# Binder substitutions against the phosphohistidine phosphatase SixA

The target is phosphohistidine phosphatase SixA from Paraferrimonas.

Target sequence: MSLFLMRHGDASFNASTDEERTLSETGIRQVNAMGCWLSTQAERFDLVCVSPYLRAQQTWQKLNQSINHQGTVHILDELRPNASADDTADLISAMIELHQSRHTLVVSHMPLLGYLCSELLPGTEPKLFATAAIAKIDKKHDGMMLKMQLPKPSPD

Starting minibinder: SAEREIENVAAELEAALGDQARVRELFREFAAKRGTSERGADPFLPQAKTLEQAKDVVESMRGLKPR

Computed backbone of the complex, before any changes:
Amino acid sequence: MSLFLMRHGDASFNASTDEERTLSETGIRQVNAMGCWLSTQAERFDLVCVSPYLRAQQTWQKLNQSINHQGTVHILDELRPNASADDTADLISAMIELHQSRHTLVVSHMPLLGYLCSELLPGTEPKLFATAAIAKIDKKHDGMMLKMQLPKPSPD
Amino acid sequence: SAEREIENVAAELEAALGDQARVRELFREFAAKRGTSERGADPFLPQAKTLEQAKDVVESMRGLKPR
Repeated sequence: MSLFLMRHGDASFNASTDEERTLSETGIRQVNAMGCWLSTQAERFDLVCVSPYLRAQQTWQKLNQSINHQGTVHILDELRPNASADDTADLISAMIELHQSRHTLVVSHMPLLGYLCSELLPGTEPKLFATAAIAKIDKKHDGMMLKMQLPKPSPD
Repeated sequence: SAEREIENVAAELEAALGDQARVRELFREFAAKRGTSERGADPFLPQAKTLEQAKDVVESMRGLKPR
């Protein structure tokens, strides 16, 4: 089982409300690079959960140009920036179990994602995410591992 | 603007990296201006080693609820 926690790409402040901020040109390039990387990590995703905020929705839309996900996309209020990390960890864990998901993608925000890492891996310090960064959490028979992947200037 | 605020605070944080007392003073000042708790960013502060990481911390604080 692998869980991918992604922060949305860089977003413009040219918006009426925070919820309406859209990806910048830099954010689009970041997300396109990470979509390519995600395609090397999983043949498909069994569970996709995305924040209702526009920048997260746009992040998913761009990722999906590489991933080609055909199933349901779950839009969850629990993925908003200030949502409870404890409650969200319980929800995501329950959804992974319900769907028997081998590859799960979550697109969300700071500070939630930082704290979510600690809730999912007890003993782990909350993690700082760069925009478009992905924490890959692998569940193995002898424990869980977390690895942070950052966007690269020359994506493959 | 919010972008300029983030860039200005992040630049001060980058200049102060390695001086934890100065870093905490800067966050106290920024939190006071926004009416937010500086403690919500406490676990992220040690992780900021570059200007871009400092910007990520500042943006994360903007997502915290006011006190």

All structures and outcomes are computed predictions, and none is measured experimentally.

## 1. F44I and V57Y

In the starting binder, the initial template, F44 (helix 3) rests against target M110, P111, G114, Y115 and P126 to L128, and V57 (helix 4) meets target L128. The mutant is predicted to associate far less readily than the template. No reliable binding mode emerges. Isoleucine may underfill the phenyl ring's site, or tyrosine may crowd L128.

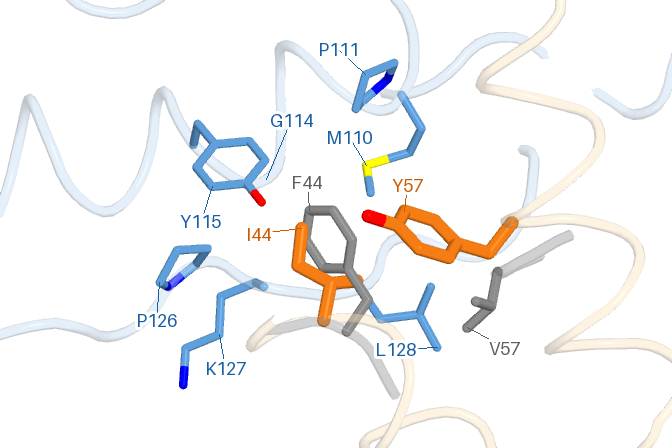
F44I and V57Y near target M110, Y115 and L128, with old side chains gray, new ones orange and target residues blue. The close-ups each come from a single predicted structure, whose polar contacts are dashed; only those that persist from model to model count as bonds in the text.

## 2. F44Y, Q47N and E59G

Alongside F44, binder Q47 (helix 3) hydrogen-bonds to the target backbone at P126 and L128, while E59 (helix 4) forms salt bridges with target R7 and R21. The predicted effect on affinity is strongly detrimental. The complex is poorly defined. A buried hydroxyl, a shorter amide or the lost charge could each be responsible.

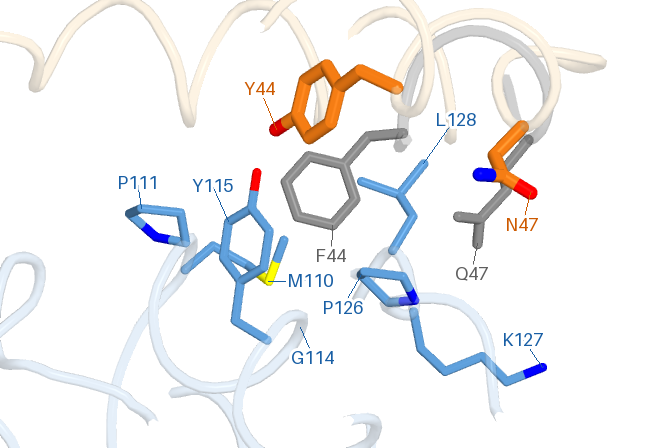
F44Y and Q47N, overlaid on the template's pose, near target Y115, P126 and L128.

## 3. F44I, Q47K and Q53M

Binder F44, Q47 and Q53 (helix 4) all touch target L128. Versus the template, this mutant is expected to bind much worse. Its placement is uncertain. F44I again removes the ring, and lysine cannot accept hydrogen bonds as glutamine can, but neither is tested alone.

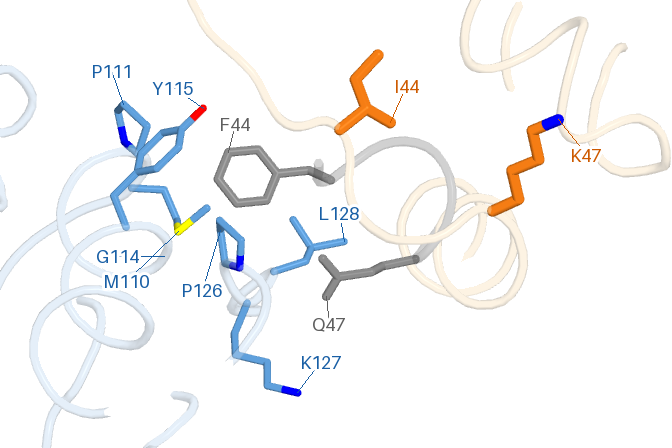
F44I and Q47K, overlaid on the template's pose, near target P126, K127 and L128.

## 4. E59D and K65E

Binder E59 pairs with target R7 and R21, and loop residue K65 grazes target N82. In this mutant, predicted recognition of the target is far poorer than in the template. No dependable pose results. Aspartate may be too short for the arginines, although the charge reversal at 65 may also matter.

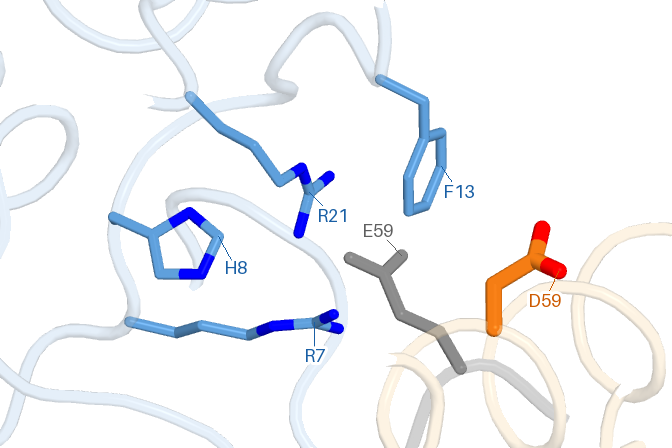
E59D near target R7, F13 and R21.

## 5. P46K and D56Q

Binder P46 (helix 3) has no persistent target contact, while D56 (helix 4) forms a salt bridge with target R7 and touches L128. The mutant is predicted to associate more readily and becomes the template.

Q56 hydrogen-bonds to target R7 and the T131 backbone and lies against A130, whereas K46 only brushes E125. Binder M61 and L64 gain contact with target P111 and N82, respectively, while binder P43 loses Y115 and G63 loses its hydrogen bond to N82. The longer amide, both donor and acceptor, plausibly suits this site, but replacing a helical proline may also contribute.

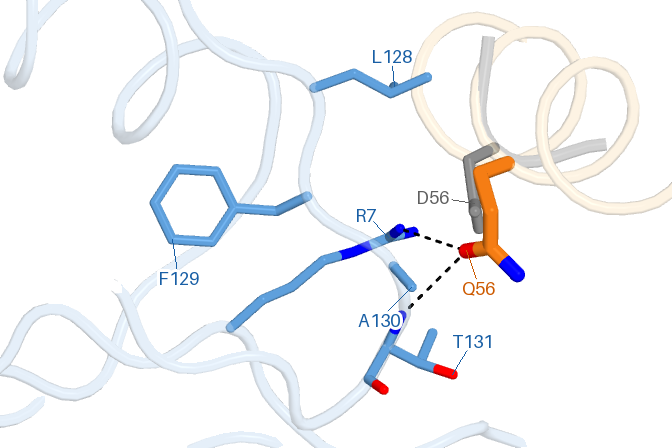
D56Q near target R7, A130 and T131.

## 6. A2G, V57A and R62A

Binder A2 (helix 1) touches target F13, R62 (helix 4) grazes it, and V57 meets target L128. The expected effect on affinity is severely detrimental. The binder has no well-defined position. Every substitution shortens a side chain, probably removing nonpolar packing.

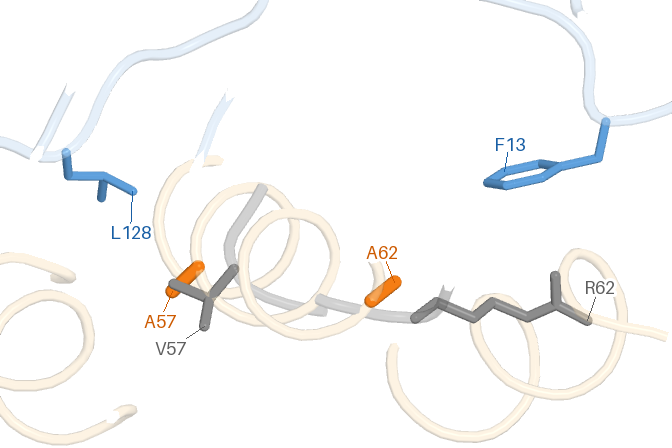
V57A and R62A near target L128 and F13.

## 7. R62Q

Binder R62 makes only marginal contact with target F13. Versus the template, R62Q is predicted to bind much worse. Q62 settles against F13 and binder P43 regains target Y115. However, binder E59 loses both F13 and its R21 salt bridge, and M61 leaves P111. These losses appear to outweigh the new contacts.

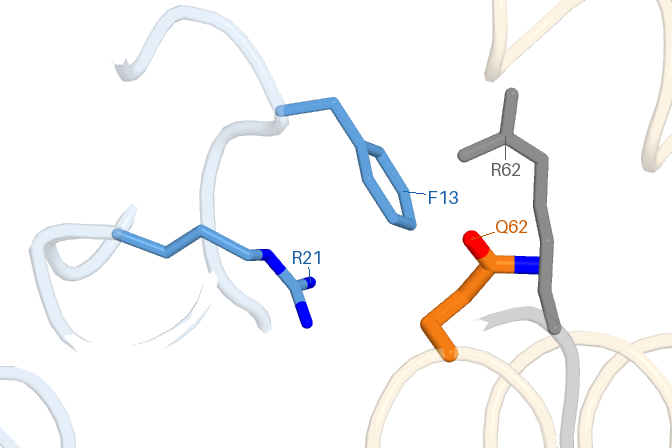
R62Q near target F13 and R21.

## 8. E3Q and Q47F

Binder E3 (helix 1) lies against target F13, and Q47 bonds to the backbone of target P126 and L128. Modelled recognition of the target is far poorer than in the template. No trustworthy complex is obtained. Phenylalanine cannot make the amide's hydrogen bonds, a likely cause, though E3Q may contribute.

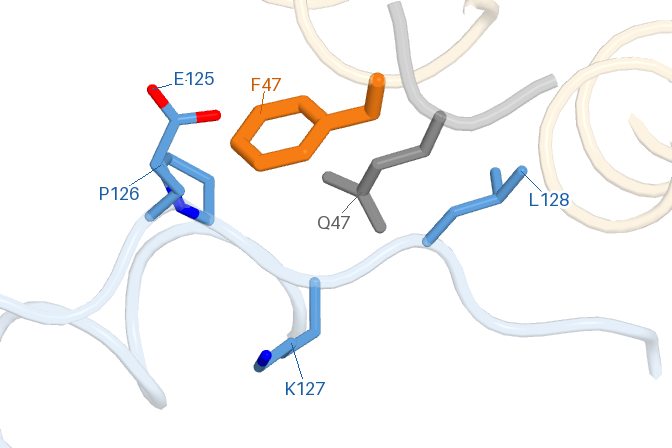
Q47F, overlaid on the template's pose, near target P126, K127 and L128.

## 9. F44R, E59R and K65L

Binder F44 occupies the largely nonpolar patch around target Y115, and K65 grazes target N82. In this template, E59 pairs with target R21, touches F13 and sits near the like-charged D10. The mutant is predicted to associate far less readily. Its docking is unresolved. R44 would bury a charge, and R59 may repel R21.

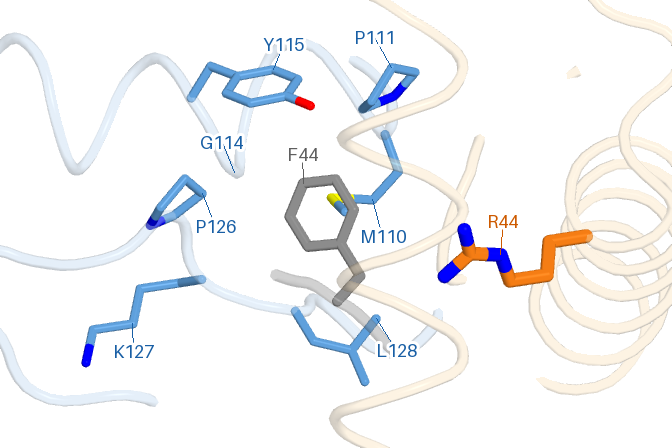
F44R, overlaid on the template's pose, near target M110, Y115 and L128.

## 10. A2S, K46P and L64E

Binder A2 touches target F13, K46 brushes E125, and loop residue L64 rests on N82 and P111. The computed effect on affinity is strongly detrimental. No credible arrangement is found. Glutamate probably suits the nonpolar P111 ring poorly, and the restored proline may strain helix 3.

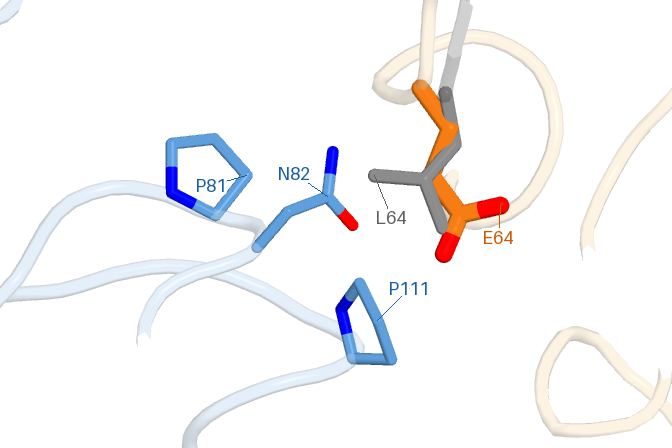
L64E near target P81, N82 and P111.

## 11. Q53A and Q56S

Binder Q53 covers target L128, while Q56 engages R7, A130 and T131. Versus the template, the mutant is expected to bind far worse. The interface cannot be assigned reliably. Serine is probably too short to link R7 and T131, and alanine offers L128 less cover.

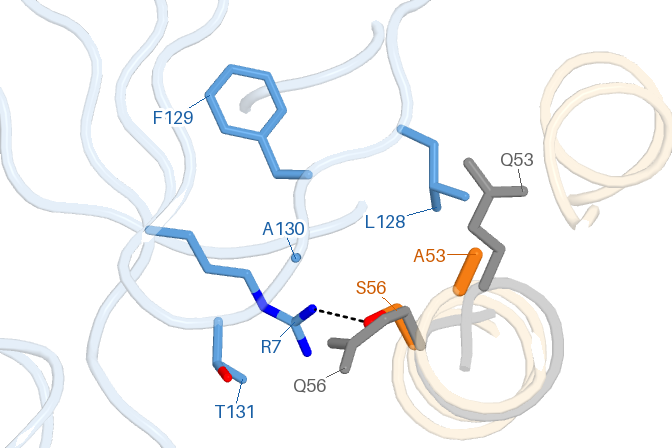
Q56S and Q53A near target R7, L128 and T131.

## 12. A31L and L64A

Binder A31 (helix 2) has no lasting target contact, whereas L64 meets target N82 and P111. Predicted recognition of the target is much poorer than in the template. L31 also makes no lasting contact, and A64 only skims N82. Binder Q56 gains target L128, and G63 and K65 engage N82, but F44 and M61 both lose P111. Uncovering this proline is the likely cost, although L31 could affect the fold.

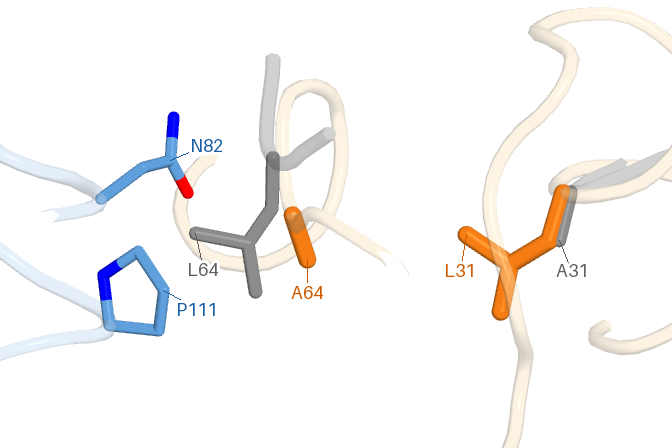
L64A and A31L, with the old binder overlaid on the new pose, and target N82 and P111.

## 13. E59P and R67K

Binder E59 contacts target R21 and F13, while the terminal R67 has no regular partner. The mutant is predicted to associate far less readily than the template. Its pose is indeterminate. Proline removes the carboxylate and may distort helix 4, making it a likelier cause than the conservative R67K.

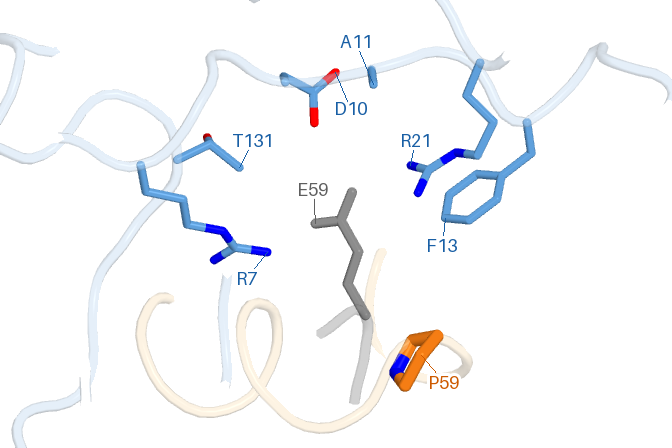
E59P near target D10, F13 and R21.

## 14. M61F

Binder M61 (helix 4) lies against target P111. The predicted effect on affinity is beneficial, and this mutant becomes the template. F61 keeps the same partner, so the contacts alone do not explain the gain. A rigid aromatic ring may fit against proline better than flexible methionine does.

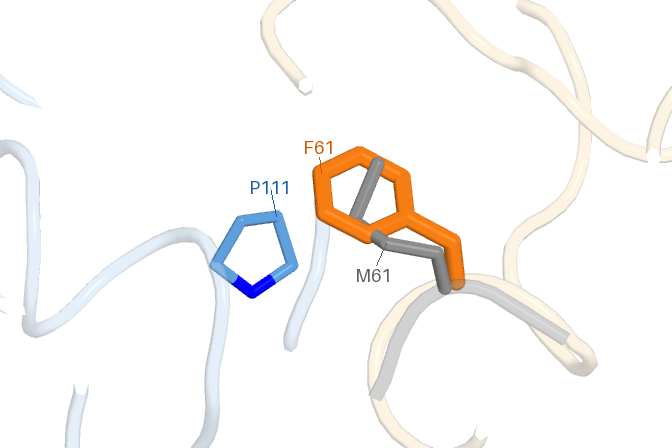
M61F beside target P111.

## 15. E3M and F61V

Binder E3 touches target F13, and F61 covers target P111. Versus the template, the mutant is expected to bind much worse. Neither M3 nor V61 keeps a stable target contact, and binder L64 loses target P81. Valine is probably too short to reach P111, but the loss at F13 may also count.

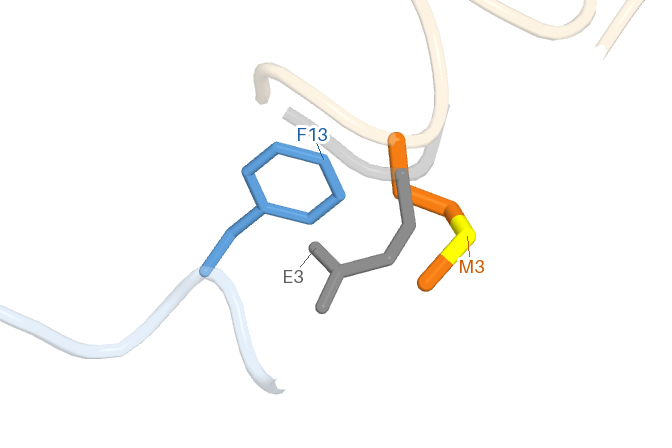
E3M near target F13.

## 16. E14L, S37V and R62Y

Binder E14 (helix 1) and S37 (loop) lack persistent target contacts, and R62 grazes target F13. Predicted recognition of the target is improved, and the mutant becomes the template. Y62 rests against F13, while L14 and V37 still have no steady partner. Since Q62 also reaches F13 yet fares poorly, any benefit here would presumably depend on the aromatic ring. Indirect effects of L14 and V37 cannot be excluded.

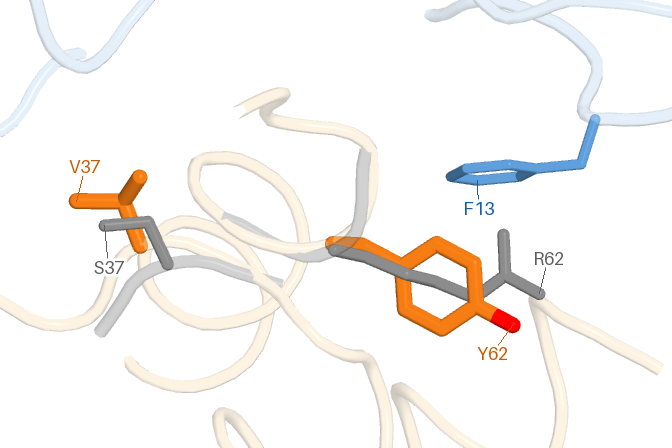
R62Y and S37V, shown with target F13.

## Final design and interface preferences

The best design carries E14L, S37V, P46K, D56Q, M61F and R62Y. It is predicted to bind far better than the starting binder, with a confidently modelled interface.

Final sequence: SAEREIENVAAELLAALGDQARVRELFREFAAKRGTVERGADPFLKQAKTLEQAKQVVESFYGLKPR

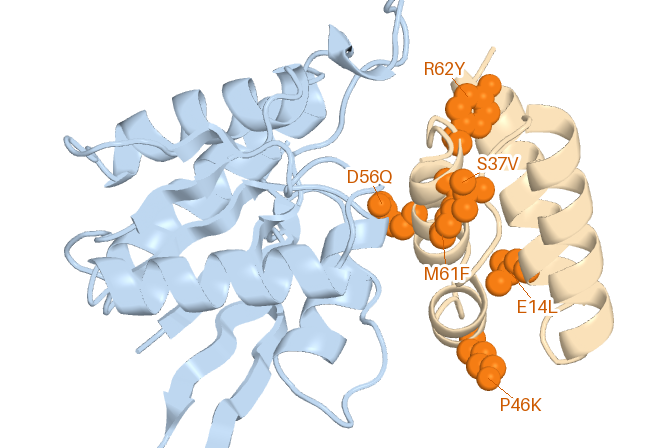
The final complex, with the target pale blue, the binder pale orange and side chains differing from the start as orange spheres.

The predictions favor nonpolar cover of the target surface around P111, Y115 and L128, supplied by binder F44, V57, F61 and L64. Target F13 is met by binder A2, E3, I6 and Y62. Among polar residues, they favor glutamine at 47 for the target's P126 and L128 backbone, glutamine at 56 for R7 and T131, and glutamate at 59 for R21. The binder's tail, at K65 and R67, adds hydrogen bonds to target N82.

The predictions disfavor replacing F44, Q47 or E59, shortening residues 53, 56, 57, 61 or 64, placing charge on the nonpolar patch, and putting proline at 46 or 59. Most of this evidence comes from combined substitutions. Only the preferences for phenylalanine over methionine at 61 and arginine over glutamine at 62 are tested in isolation.